# Reading the interface of a minibinder and a cupin domain

The target was a bacterial ChrR-like cupin domain-containing protein.

Target sequence: MFPTIRLPNTTMWEPGPYPGVEFAHLSQDSANGARFLLRKFAPGTTIPAHRHPQAAESVVILKGKWIEANVEYGPGSFLYAPKNTVHGPHRADKEVISVTWYDGPLTVESAEASDPAPGPVPALP

Starting minibinder sequence: MTEEKWKILQKAIKRQRDQMKKLVEKEPGNELKRSLFKPFEEVVAAVAKKDTKKVFFRLYENN

Structure prediction before any mutation:
């Protein structure tokens, strides 16, 4: 089991590209656009299937159950999406917190034209 | 997972961890950042041993 992680009250949460998602930047490489993030998903958040054309995505779940296709990924689960691979849809019934690494510039493309368009990705600090 | 997919995952997470580690090491006194990086080190170790009981893995692929 992964140890409990406590975040300070001063964590700088910013709105992410989908409703219910917030990012907190931990580190970044401005030369290549890569970023190391905390991500928080409010209870009831859903994320449509999407891809990141210029970045691979590495995720470790720290708290809660990250749900995809009725599979629950609890604390310690690892999810990896190579560059430009479709992933999701995702669901969080209760709060989910993850650490996430994007190894290049972060953009978001919906997998289905009929899905809600993503909002802006937070700028690199 | 097939052996080929394990090799892909092992190579990928090691590369990702190495890139993250360089950024974390720029602030060596930042204990919060180090504690949040530690899960990736544990995943690298688990993937190297193919320890699917300790870590649930999800590797996405294009169809």
């Amino acid at each position: 089991m992964f140890p409990t992680i406590r975040l300070p009250n001063t964590t700088m949460w910013e709105p992410g590209p989908y409703p219910g998602v917030e990012f907190a930047h931990l580190s970044q490489d401005s030369a290549n656009g890569a970023r190391f993030l905390l991500r928080k998903f409010a209870p009831g958040t859903t994320i449509p299937a999407h891809r990141h054309p210029q970045a691979a995505e590495s995720v470790v779940i720290l708290k809660g159950k990250w749900i995809e296709a009725n599979v629950e990924y609890g604390p310690g689960s690892f999810l990896y999406a190579p560059k430009n691979t479709v992933h999701g849809p995702h669901r969080a019934d209760k709060e989910v917190i993850s650490v996430t690494w994007y190894d290049g510039p972060l953009t978001v493309e919906s997998a289905e034209a009929s899905d809600p368009a993503p909002g802006p990705v937070p700028a690199l600090p | 997972m097939t052996e080929e997919k394990w090799k892909i995952l092992q190579k990928a997470i090691k590369r990702q961890r190495d890139q993250m580690k360089k950024l974390v090491e720029k602030e060596p006194g930042n204990e919060l950042k180090r504690s949040l990086f530690k899960p990736f080190e544990e995943v690298v170790a688990a993937v190297a041993k193919k320890d699917t009981k300790k870590v649930f893995f999800r590797l996405y692929e294009n169809n």

All structures and changes in binding described here were computed, and none was confirmed by measurement.

## The helices and the strand

Trial 1 tried V24K in the binder, and predicted binding dropped steeply. In the starting design, V24 on helix 1 only grazed target F36. The variant could not be placed reliably on the target, so its contacts offered no explanation, though a charge may be unwelcome so near an aromatic surface. The starting design remained the template, the best design so far and the basis for the next trial.

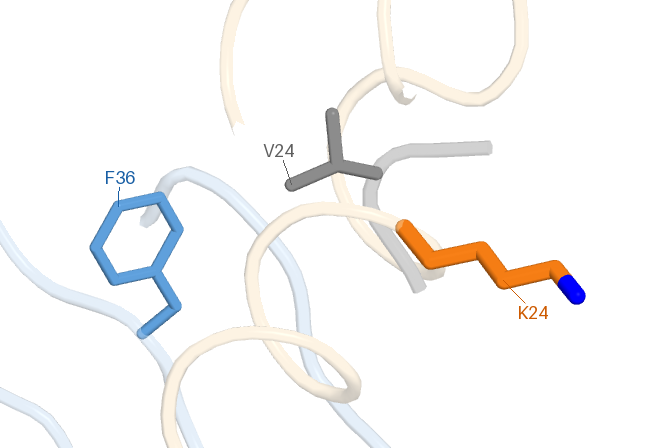
V24K overlaid on the template's pose near target F36, with the old side chain gray, the new one orange and the target blue. Only one of the repeated predictions is pictured each time, with dashes for its possible hydrogen bonds; the text goes by what most predictions agree on, which may be fewer bonds.

Trial 2 tested V43W with R58Y, and the computed verdict was neutral. On binder helix 2, tryptophan lay against target F78 as valine had. On the binder's strand, R58 had formed a salt bridge with target E68 and backbone hydrogen bonds with target F78 and Y80. Tyrosine instead hydrogen-bonded to E68 and reached target H87, while binder Y60 lost its own bond to E68. These exchanges apparently balanced, and neither mutation was kept.

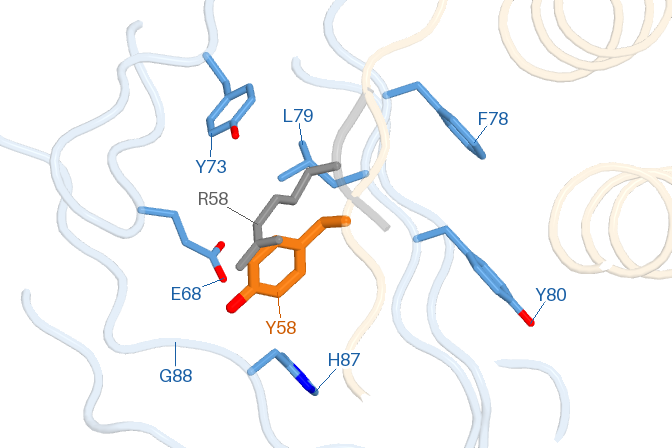
R58Y among target E68, Y73, L79 and H87.

With L36Y and R58W, in trial 3, the binder was predicted to bind far less avidly. L36 on helix 2 had nestled among target I5, L26, L38 and V99, a greasy patch well suited to leucine. No dependable pose emerged for the variant. A larger ring with a polar tip might fit that patch poorly, but the tryptophan could also have contributed.

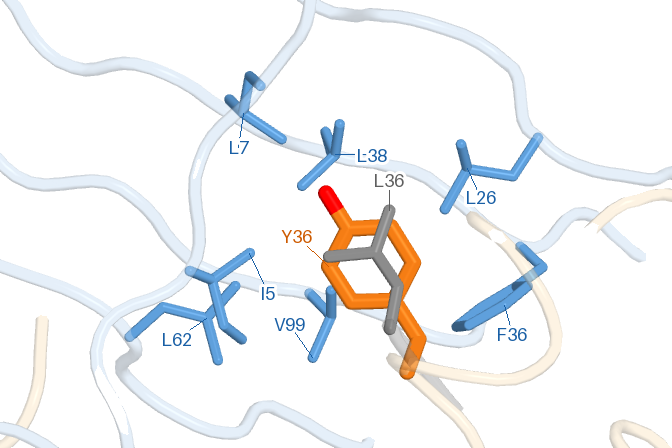
L36Y overlaid on the template's pose among target I5, L26, L38 and V99.

Trial 4 tried V24L with R58K, and modelled binding held steady. Binder L24 made fuller contact with target F36. Binder K58 gave up the salt bridge to target E68 but preserved the backbone bonds and the packing against target Y73 and L79. Either that bridge mattered little or the leucine made up for it. The template stayed as it was.

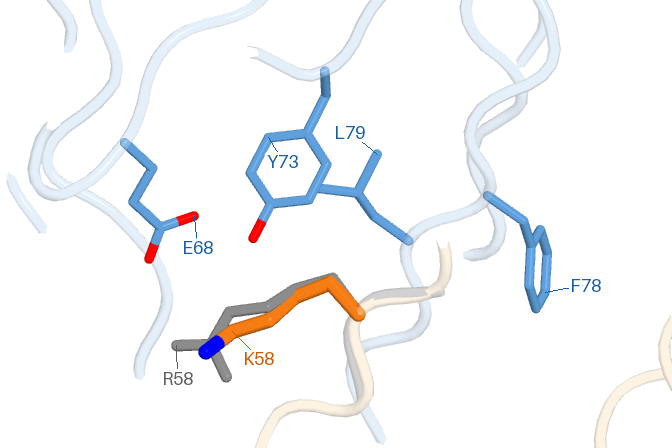
R58K beside target E68, Y73, F78 and L79.

Trial 5 paired L36Y with E61F, and the computed verdict was a heavy loss. Binder E61, in a loop, had hardly reached target T85, whereas binder L36 sat within the hydrophobic patch. Again the complex could not be modelled with confidence. Two large losses now shared L36Y, making it the likelier cause, although neither tested it alone.

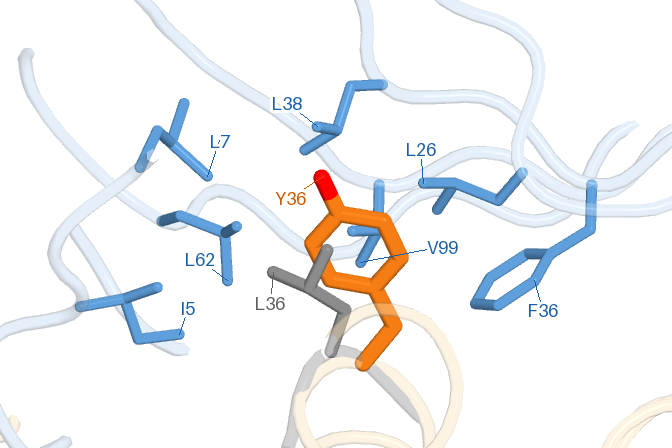
L36Y superimposed on the template's pose near target I5, L26, L38 and L62.

With F56K and F57M, in trial 6, the binder was expected to bind more avidly. In the loop before the binder's strand, F56 had rested on target S77. Lysine kept the backbone bond to target F78, lay along target Y73 and hydrogen-bonded to the backbone of target E72. Lysine can suit such a site because its carbon chain covers a ring while its amine reaches a carbonyl. Binder R58 also gained a hydrogen bond to Y73, while binder M57 made less contact with F78 than phenylalanine had. This trial alone could not divide the credit, and both mutations entered the template.

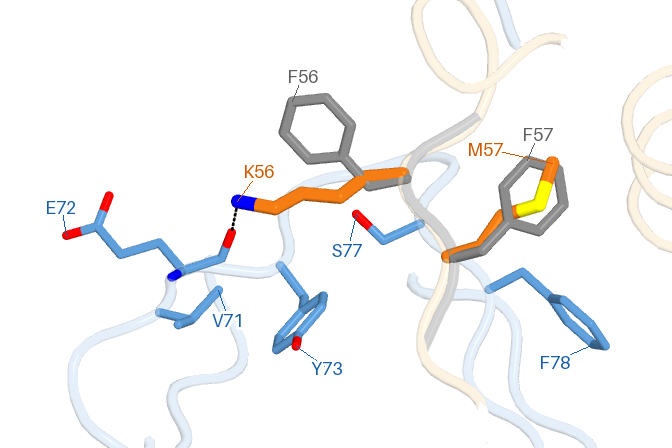
F56K and F57M beside target E72, Y73, S77 and F78.

## The helical face against the target's sheet

Trial 7 tried F40Y, and predicted binding fell sharply. F40 on binder helix 2 had been surrounded by target F36, S58, V60 and V99, and the tyrosine variant found no reliable placement. The two side chains differ by only a hydroxyl, which suggested that this mostly nonpolar pocket lacked either room or a hydrogen-bond partner for it.

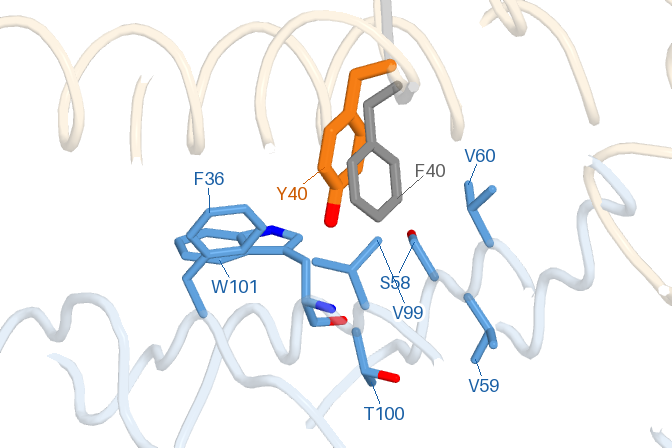
F40Y overlaid on the template's pose among target F36, S58, V60 and V99.

Trial 8 tested Q16H with M20E, and the computed verdict was a large loss. On binder helix 1, Q16 had hydrogen-bonded to target W101 and D103, while M20 covered target F36 and W101. Histidine touched those two rings but made neither bond, and glutamate held no lasting contact. The binder shifted, and its L9 and A12 left target Y80. Lost hydrogen bonds and a charge facing aromatic rings were both plausible causes.

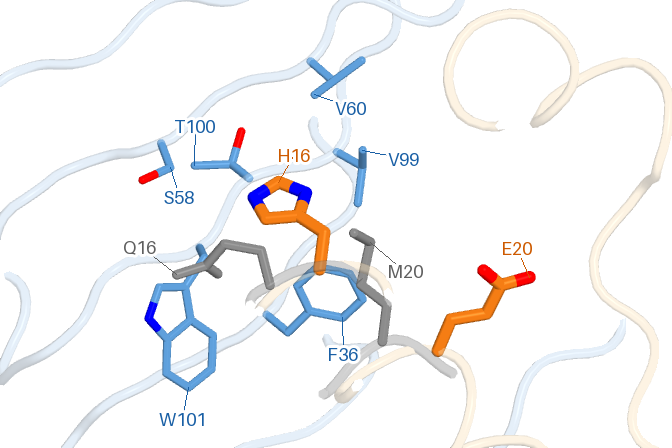
Q16H and M20E near target F36, S58 and W101, with the old binder laid onto the new pose.

With E42D, in trial 9, the binder was predicted to bind much as before. E42 on helix 2 had leaned on target F2, and the shorter aspartate scarcely reached it. That peripheral contact therefore seemed to contribute little. The template kept glutamate.

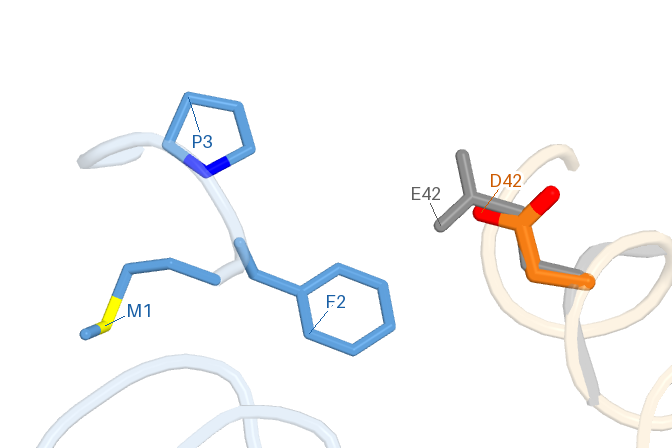
E42D beside target M1, F2 and P3.

Trial 10 tried L36P, and modelled binding dropped a long way. Binder L36 had contacted target I5, L26 and L38, and no trustworthy pose was found with proline. Proline offers less hydrophobic reach and lacks the amide hydrogen that a helix uses for backbone bonding, so it may have both emptied the patch and distorted helix 2.

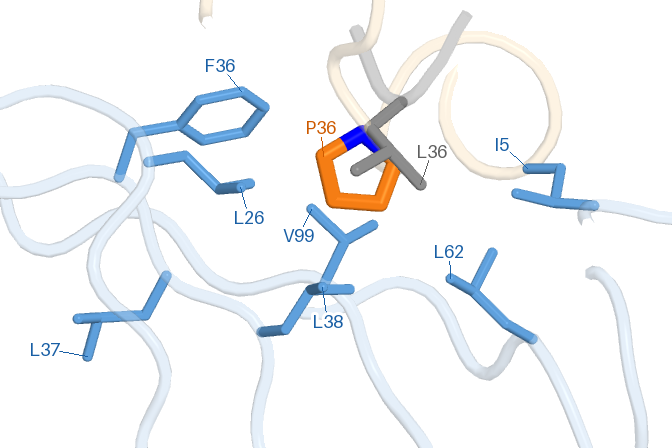
L36P overlaid on the template's pose among target I5, L26 and L38.

## The strand and its flanking loops

Trial 11 tested N62S, and the computed verdict was neutral. Near the binder's C terminus, N62 had rested against target T85, which serine only brushed. The hydrogen bond from binder R58 to target Y73 also disappeared, so neither contact looked essential. The mutation was not retained.

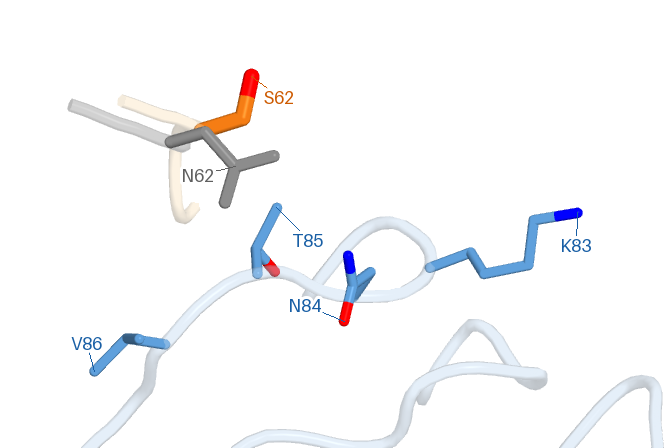
N62S beside target K83, N84, T85 and V86.

With K56S, in trial 12, the binder was expected to bind less avidly. Serine preserved the backbone bond to target F78 but lost lysine's packing on target Y73 and its bond to the target E72 backbone. Binder R58 again lost its bond to Y73, though that had been tolerated in trial 11. This single mutation suggested that the reach of K56 was useful in itself, and lysine stayed in the template.

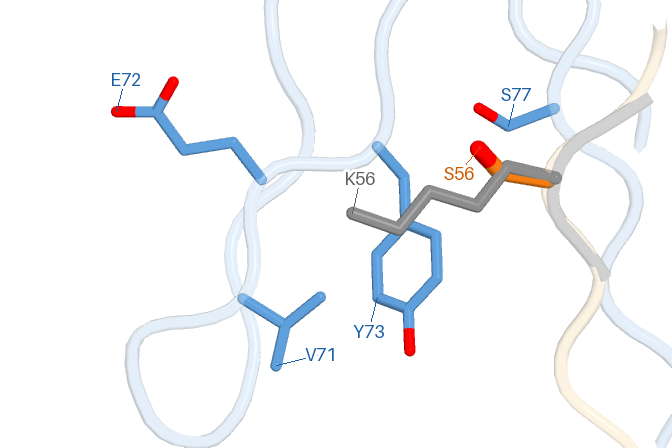
K56S near target V71, E72, Y73 and S77.

Trial 13 tried R58K with Y60V, and predicted binding held level. The binder lost both its salt bridge and its hydrogen bond to target E68, along with tyrosine's packing on target L79. Its backbone bonds to target F78 and Y80 survived. Together with trial 4, this suggested that the segment depended more on pairing its backbone with the target's strand than on polar contacts to E68. Neither mutation was carried forward.

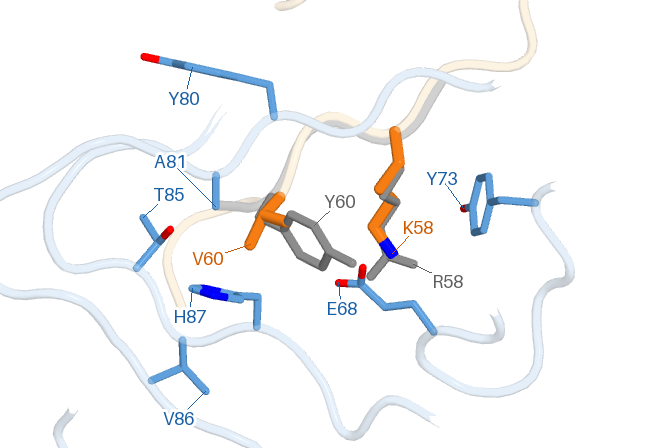
R58K and Y60V near target E68, Y73, Y80, A81 and H87.

## The edges of the helical face

Trial 14 tested P39L, and the computed verdict was a gain. On binder helix 2, leucine touched target F2 and V60, the same partners as proline, so those contacts alone did not explain the result. Leucine may have filled the space better or allowed a more regular helix. Binder helix 1 also adjusted: I8 replaced L9 against target Y80, and Q16 met target F36 while losing its hydrogen bond to target W101. P39L joined the template.

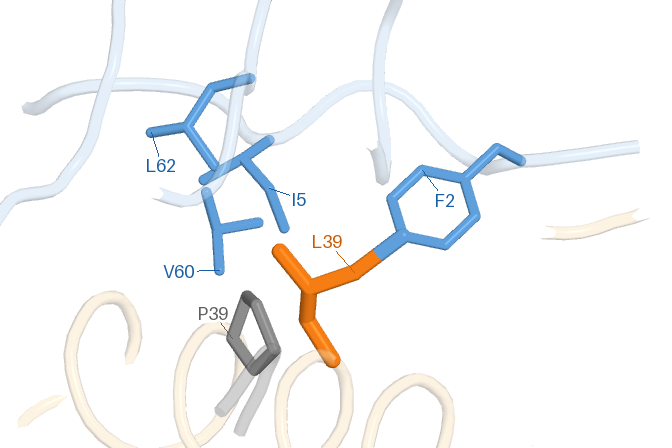
P39L among target F2, I5, V60 and L62.

With Q19W, in trial 15, the binder was predicted to bind less avidly. Q19 on helix 1 had lain against target F36 and W101. Tryptophan kept both partners, reached target D29 and hydrogen-bonded to target S27. The added contacts left the loss unexplained, although fitting so bulky a ring might have carried a cost. The template retained glutamine.

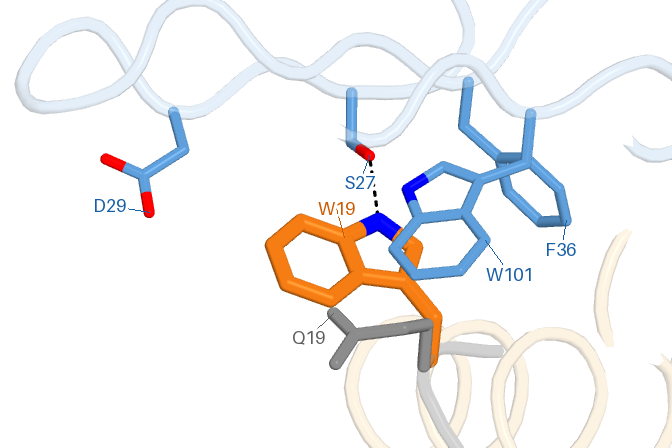
Q19W beside target S27, D29, F36 and W101.

Trial 16 tried L39I with V55A, and modelled binding stayed about the same. Binder I39 kept target F2 but exchanged target V60 for P3, I5 and L62. In the binder's loop, A55 touched target G76 where valine had touched S77. Position 39 thus appeared to accept either branched hydrophobic side chain, unless the two mutations offset each other. Neither was adopted.

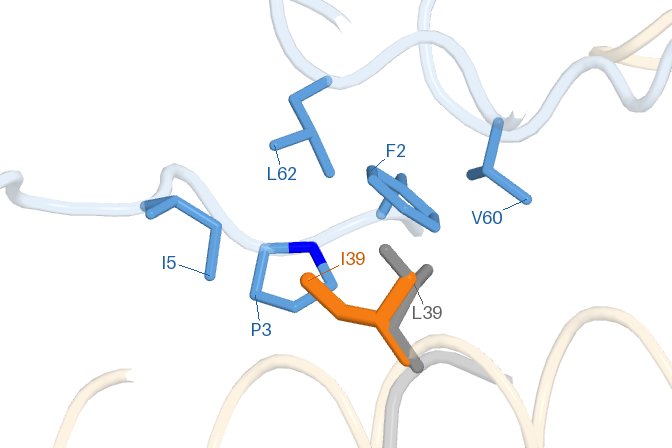
L39I among target F2, P3, I5, V60 and L62.

Trial 17 combined L39K with F40Y, and the computed verdict was a severe loss. Binder L39 and F40 had together covered target F2, F36, V60 and V99, and the more polar pair yielded no convincing pose. F40Y alone had been enough for a large loss in trial 7, so this result said little about lysine at position 39.

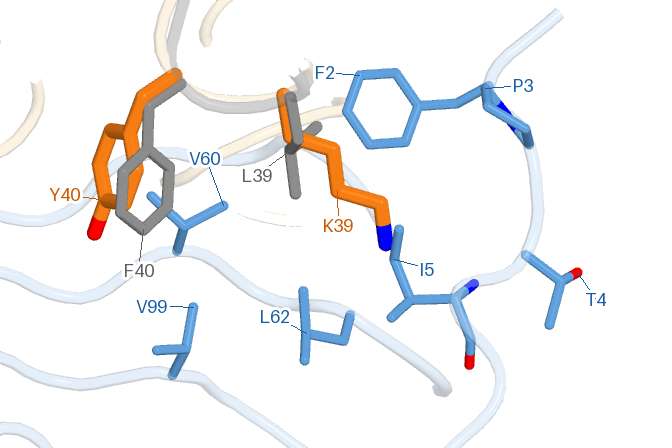
L39K and F40Y overlaid on the template's pose near target F2, V60, L62 and V99.

With Q19E, in trial 18, the binder was expected to bind about as well as before. Glutamate, close to glutamine in shape, still lay against target F36 and W101. Its charge was tolerated, perhaps because the tip could face solvent. The template was unchanged.

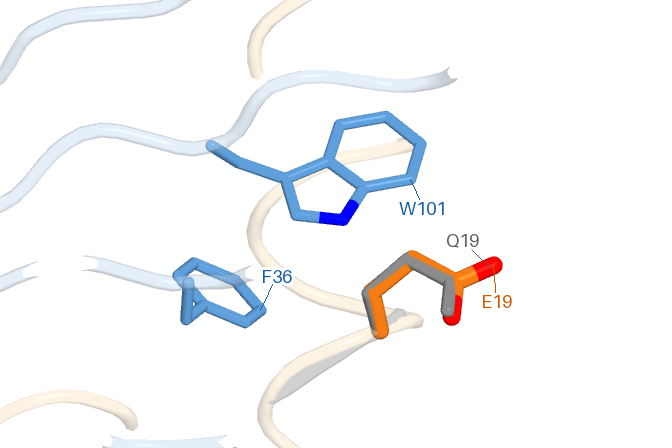
Q19E against target F36 and W101.

Trial 19 tried Q19V, and predicted binding held steady. Valine also contacted target F36 and W101, although binder Q16 lost a hydrogen bond to the backbone of target S58. Since glutamine, glutamate and valine fared alike and tryptophan fared worse, size seemed to matter more than polarity here. Valine was not kept.

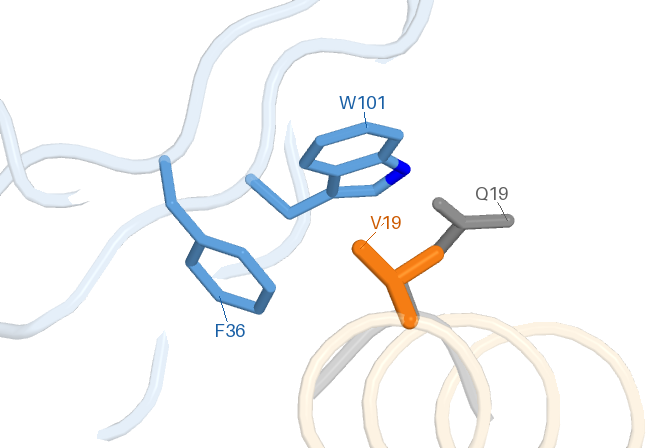
Q19V against target F36 and W101.

## The whole interface

The best design overall came from trial 14. It carried P39L, F56K and F57M, and was predicted to bind far better than the starting design.

Final sequence: MTEEKWKILQKAIKRQRDQMKKLVEKEPGNELKRSLFKLFEEVVAAVAKKDTKKVKMRLYENN

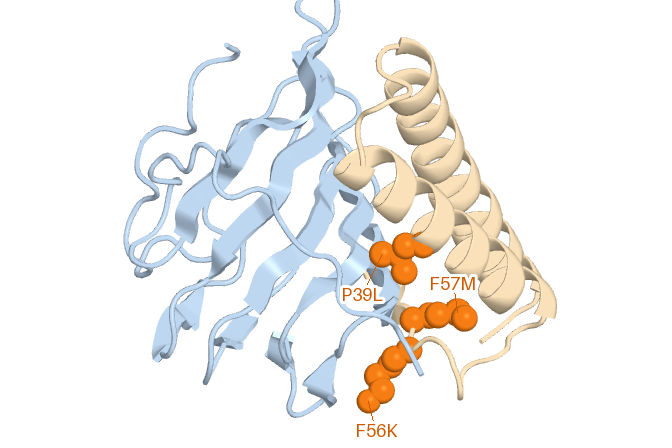
The final complex, with the target pale blue, the binder pale orange and the side chains that differ from the start as orange spheres.

The predictions favored a binder that laid nonpolar side chains from helix 2 on the target's hydrophobic sheet: leucine at 36, leucine or probably isoleucine at 39, and phenylalanine at 40. On helix 1, they favored keeping Q16 and M20, tested only as a pair, near target F36 and W101, with a modestly sized residue at 19. Along the binder's strand, they favored backbone pairing with target F78 and Y80, preceded by a lysine at 56 that reached target E72 and Y73. Binder positions 42, 58, 60 and 62 appeared more forgiving.

The binder mutations that the predictions argued against were proline at 36 or 39, tyrosine at 40 and probably at 36, lysine at 24, tryptophan at 19, the Q16H and M20E pair, and shortening K56 to serine.